The target was the UPF0033 domain-containing protein from Mogibacterium.

Target sequence: MNKVDARGYSCPEPVIMTQNAVKDGTPVEVLVDSMTPVKNISRYAANNKLSMEYSETPEGDYLITLK

Starting nanobody (VHH) binder, numbered sequentially along the chain: QVQLVESGGGLVQAGDSLRLSCAASGRTSTLLLVAWFRQAPGKEREFVAAIIILTEDTYYADSVRGRFTISKDNAKNTVNLRMNSLKSEDTAIYYCAASHILSVLLISPVSLYAYWGQGTQVTVSS

All structures and binding effects described here were computed, not measured.

## Mutant 1

In this model, T to G at position 30, in the binder's CDR1, appeared to leave it better at binding the target. Threonine had packed against target Y54, whereas glycine made a backbone hydrogen bond to it. Binder S29 lost its own bond to Y54, and binder I101 gained packing against target E53. Glycine's flexibility may have let the loop resettle. This mutant became the parent sequence.

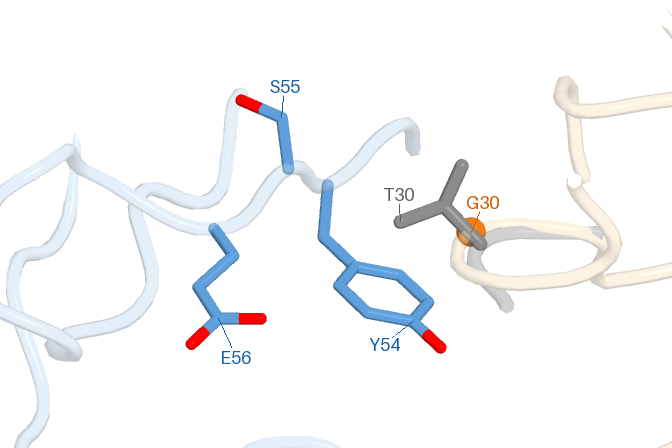
T to G at position 30 near target Y54, S55 and E56, with the old side chain gray, the new one orange and target residues blue. These views use one predicted model apiece and draw its polar contacts as dashes; only those that persist from model to model count as bonds in the text.

## Mutant 2

Note on L to Q at position 31, Y to F at position 59 and L to F at position 105: predicted binding went down sharply. Binder L31 and Y59 had only grazed target Y54 and A46, respectively, while L105 in CDR3 had rested against target K49. The mutant could not be placed reliably, and no single edit could be blamed. All three were dropped.

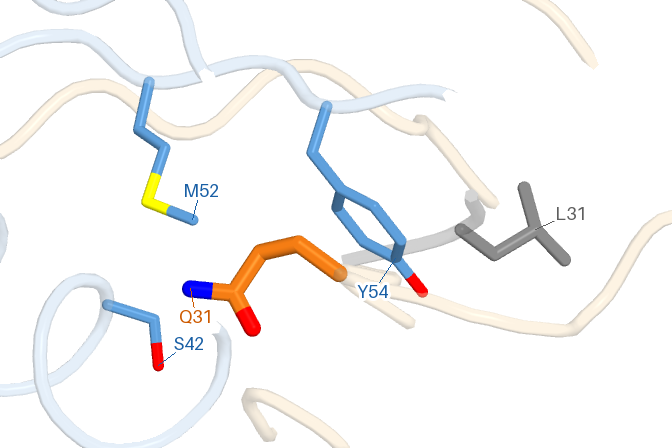
L to Q at position 31, overlaid on the parent's pose, with target S42, M52 and Y54.

## Mutant 3

With L to E at position 54, binding was expected to fall far below that of the parent sequence. This CDR2 leucine had lain against M35, V38 and K39 on the target helix, and glutamate gave no dependable pose. A charge probably suited this largely nonpolar patch poorly, even with lysine nearby. The leucine was kept.

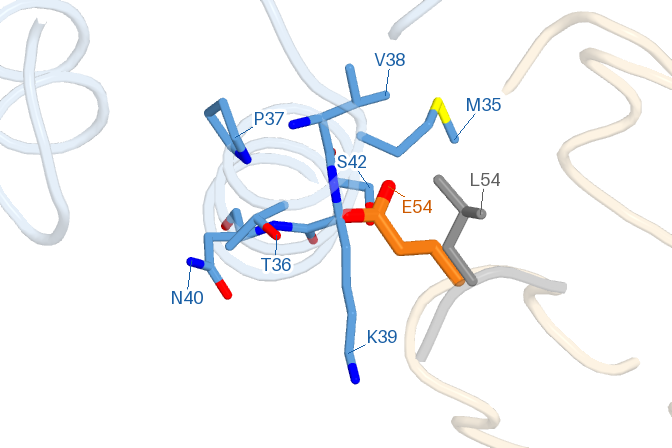
L to E at position 54, overlaid on the parent's pose, with target residues including M35, V38 and K39.

## Mutant 4

A mutant with L to V at position 54, I to L at position 101 and L to Q at position 105 was built from the parent sequence. It was predicted to be much the weaker binder and was discarded. The original residues had packed against the target's helix, E53 and K49, respectively, and no convincing complex remained. Shorter valine or polar glutamine may have cost nonpolar contact, but their effects were not separated.

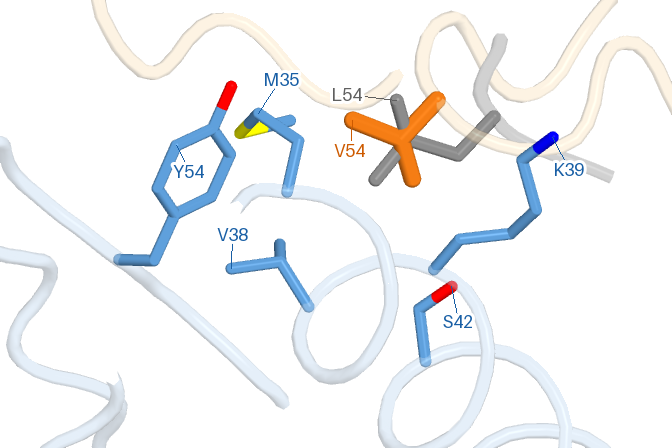
L to V at position 54, with target M35, V38, K39, S42 and Y54.

## Mutant 5

The edit I to V at position 107 was annotated as strongly affinity-lowering in the prediction. This CDR3 isoleucine had made no lasting target contact, yet removing one methyl group left the binding pose uncertain. The contacts did not explain this, though isoleucine may have supported the loop's shape. The parent sequence stood.

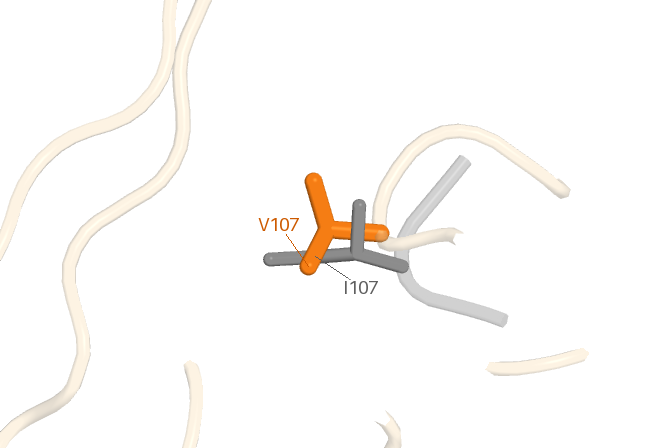
I to V at position 107, with no target residue close enough to draw.

## Mutant 6

In silico, L to F at position 102 lowered affinity relative to the parent sequence. This CDR3 leucine had packed against target S42 and M52, with a backbone-to-backbone hydrogen bond to M52. Phenylalanine kept these contacts and also reached target A45 and A46. Binder L54 and T55 gained contact with target S42, and T55 a backbone hydrogen bond to target R43. Despite the wider contact, the ring may have crowded the space between helix and strand. The edit was dropped.

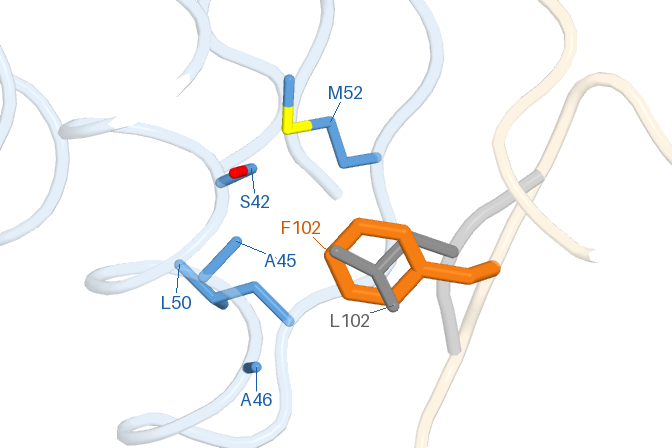
L to F at position 102, with target S42, A45, A46, L50 and M52.

## Mutant 7

In this model, T to A at position 55 appeared to leave the binder no better or worse at binding. Like threonine, alanine at this CDR2 site packed against target R43, and it added a backbone hydrogen bond there. Binder L54 also gained contact with target Y54. The threonine hydroxyl seemed dispensable, but the edit was not carried forward.

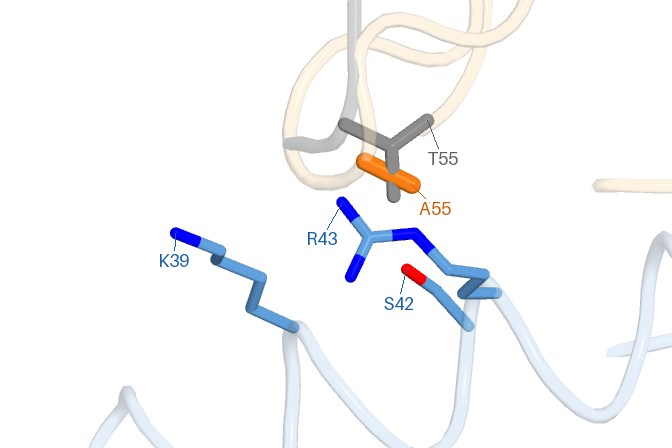
T to A at position 55, with target K39, S42 and R43.

## Mutant 8

Note on L to Y at position 102: computed binding went down steeply. Where leucine had engaged target S42 and M52, tyrosine yielded no reliable pose. It fared worse than phenylalanine, perhaps because it added a hydroxyl needing a polar partner to an already bulky ring. Leucine stayed.

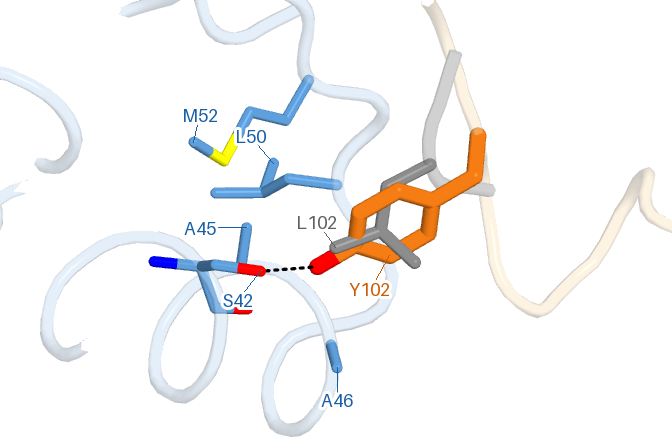
L to Y at position 102, with target S42, A45, A46, L50 and M52.

## Mutant 9

With L to I at position 102, binding was expected to decrease greatly relative to the parent sequence. The arrangement against target S42 and M52 could no longer be modelled with confidence. Isoleucine matches leucine in size but branches nearer the backbone, which here had bonded to the target strand. Together with the aromatic edits, this suggested a need for leucine's particular shape. The edit was set aside.

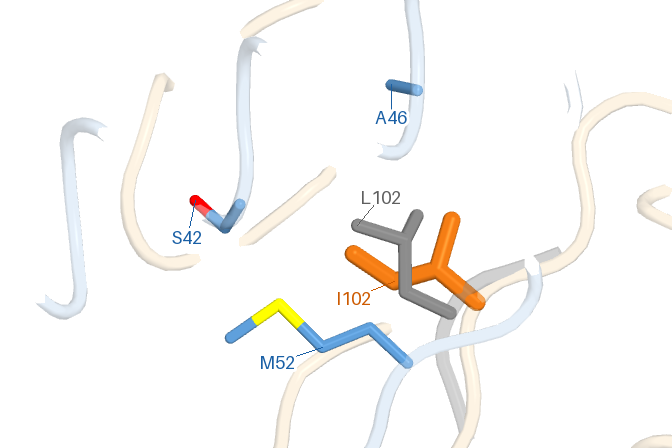
L to I at position 102, with target S42, A46 and M52.

## Mutant 10

A mutant with T to Y at position 55 was built from the parent sequence. It was modelled as a far weaker binder and was not kept. Threonine had sat against target R43, while tyrosine left no trustworthy pose. Since alanine had been tolerated, there was probably room beside the helix only for a small side chain.

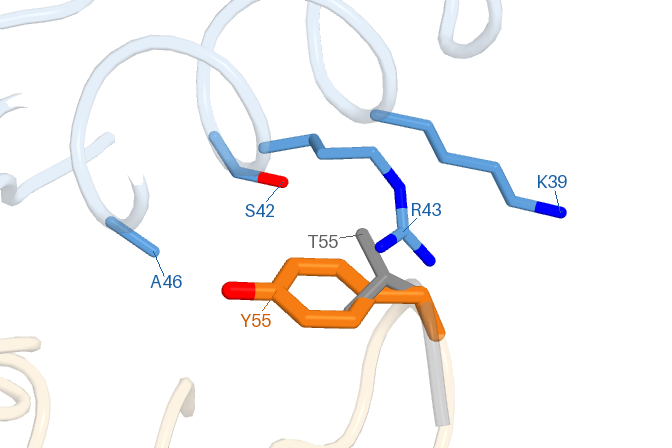
T to Y at position 55, with target K39, S42, R43 and A46.

## Mutant 11

The edit H to R at position 100 was predicted to be affinity-enhancing. Both side chains at this CDR3 site only brushed target M52 and E53, so the contacts did not account for the gain. Arginine's positive charge may have complemented E53 at a distance, although no salt bridge appeared. The edit joined G30 in the parent sequence.

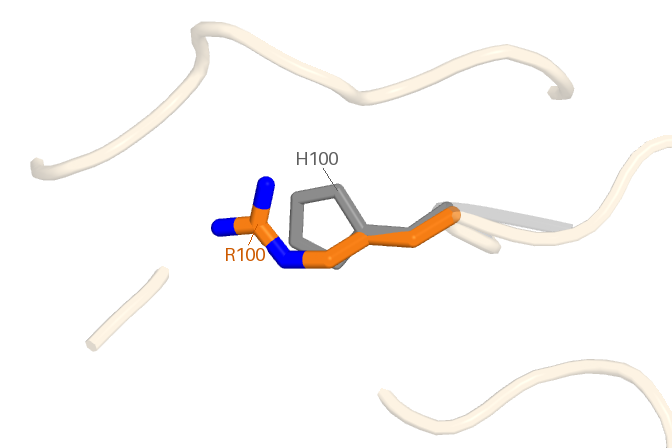
H to R at position 100, with no target residue near enough to show.

## Mutant 12

In silico, A to S at position 114 left affinity on par with the parent sequence. Neither residue, late in CDR3, made steady contact with the target, so the added hydroxyl probably had little to affect. The parent sequence was unchanged.

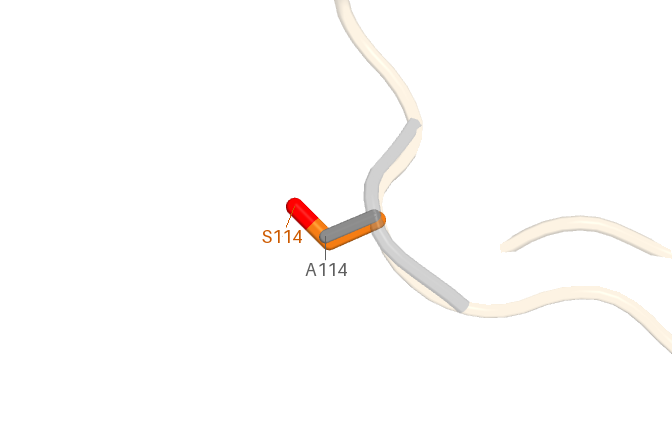
A to S at position 114, with no target residue in drawing range.

## Mutant 13

In this model, I to V at position 107, S to R at position 108 and A to S at position 114 appeared to leave the binder far worse at binding. None of these CDR3 sites held a target contact before or after. Valine 107 was the likeliest cause, having been harmful alone while serine 114 was neutral, but arginine 108 may have contributed. None was retained.

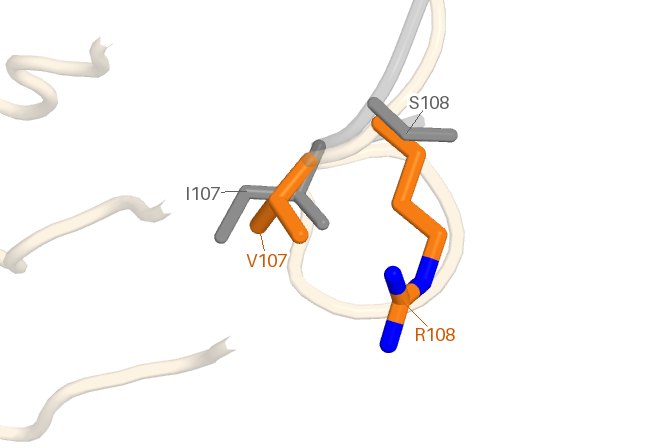
I to V at position 107 and S to R at position 108, with no target residue close enough to draw.

## Mutant 14

Note on G to T at position 30, V to M at position 34 and P to S at position 109: predicted binding went up. Restored T30 packed against target Y54 in place of glycine's hydrogen bond, and binder S29 regained its backbone bond to Y54. Binder S103 gained packing against target S51, while I101 lost its packing against target E53.

Positions 34 in CDR1 and 109 in CDR3 made no persistent target contact in either form. Because glycine had earlier outperformed threonine, they may have helped indirectly through loop shape, but neither was tested alone. All three edits entered the parent sequence.

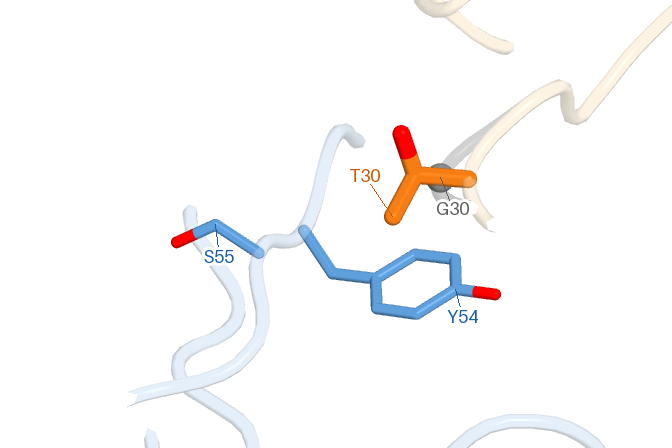
G to T at position 30, with target Y54 and S55.

## Mutant 15

With E to G at position 56, binding was expected to stay level with the parent sequence. This CDR2 position had no stable target contact with either residue, suggesting that its charge mattered little. The edit was not adopted.

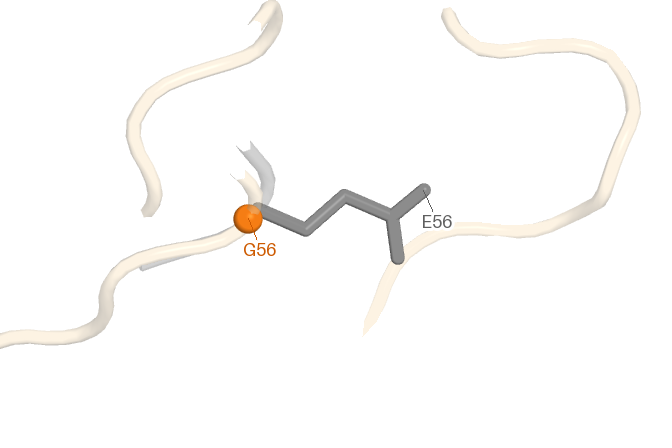
E to G at position 56, with no target residue near enough to show.

## Mutant 16

A mutant with T to I at position 30, L to A at position 105 and V to P at position 110 was built from the parent sequence. It was predicted to be the weaker binder. Binder I30 only skimmed target Y54, where threonine had packed, and the short A105 lost leucine's contact with target K49. Position 110 stayed off the interface, though proline could have constrained CDR3. Any of these might have contributed, and all were dropped.

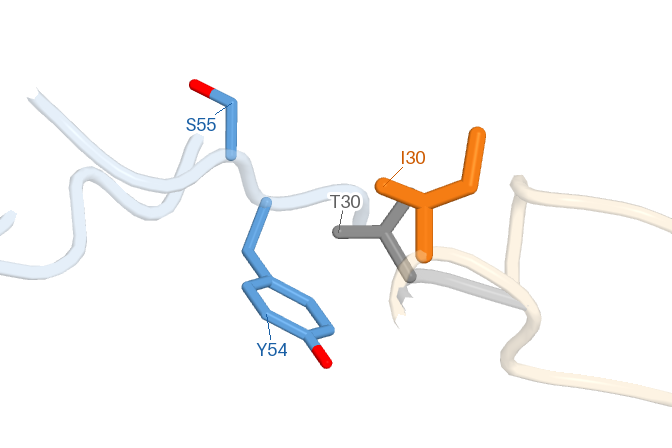
T to I at position 30, with target Y54 and S55.

## Mutant 17

Together, I to Y at position 101, L to I at position 102 and V to L at position 104 were computed to be strongly affinity-lowering. Binder I101 had lightly touched target S51, M52 and E53, L102 had engaged target S42 and M52, and V104 had rested on target A46. No reliable complex emerged. Isoleucine 102 had done similar damage alone and may have sufficed here. The mutant was discarded.

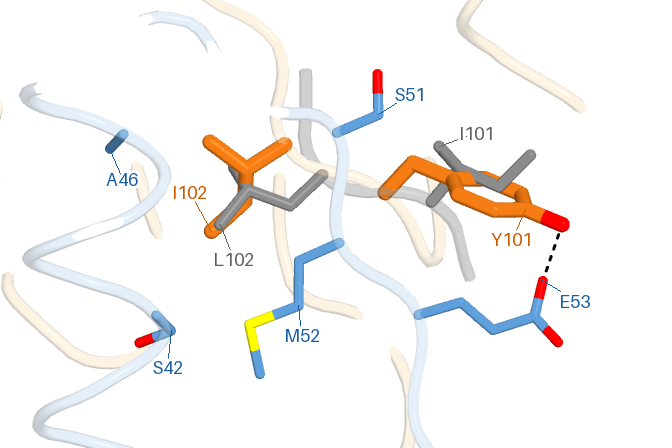
L to I at position 102 and I to Y at position 101, with target S42, A46, S51, M52 and E53.

## Final design

Mutant 14 was the best design overall, with a confidently modelled interface and far better predicted binding than the start. It carried V to M at position 34, H to R at position 100 and P to S at position 109, with position 30 back at threonine.

Final sequence: QVQLVESGGGLVQAGDSLRLSCAASGRTSTLLLMAWFRQAPGKEREFVAAIIILTEDTYYADSVRGRFTISKDNAKNTVNLRMNSLKSEDTAIYYCAASRILSVLLISSVSLYAYWGQGTQVTVSS

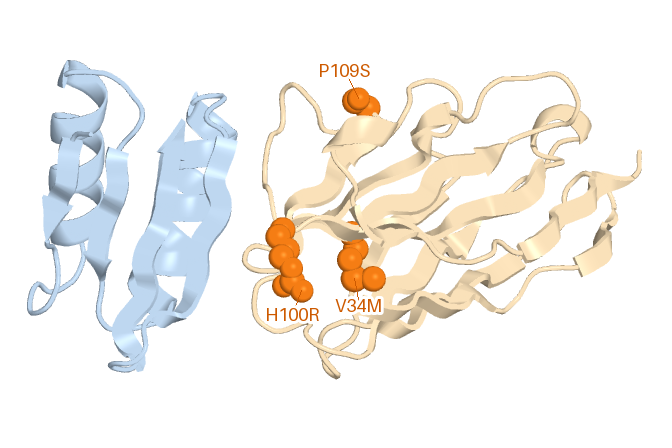
The whole final complex, with the target pale blue, the binder pale orange and side chains differing from the start as orange spheres.

## What the predictions favored

The predictions favored a binder covering both the target's helix and its neighboring strand. Along the strand, binder S29 and T30 met target Y54, L32 lay across target M52 to Y54, and S103 met target S51. Binder L102 bridged helix and strand through target S42 and the M52 backbone, and leucine was preferred to every replacement tried.

Along the helix, the favored binder had nonpolar L54 against target M35, V38 and K39, a small residue at position 55 beside target R43, and acidic D57 forming a salt bridge with that arginine. Aliphatic V104 and L105 covered target A46 and K49. Outside the main contacts, the predictions favored binder R100 and I107, with M34 and S109 supported only as part of a combined edit.

They disfavored a negative charge at binder position 54, a bulky ring at 55, aromatic or beta-branched residues at 102, and shortening I107.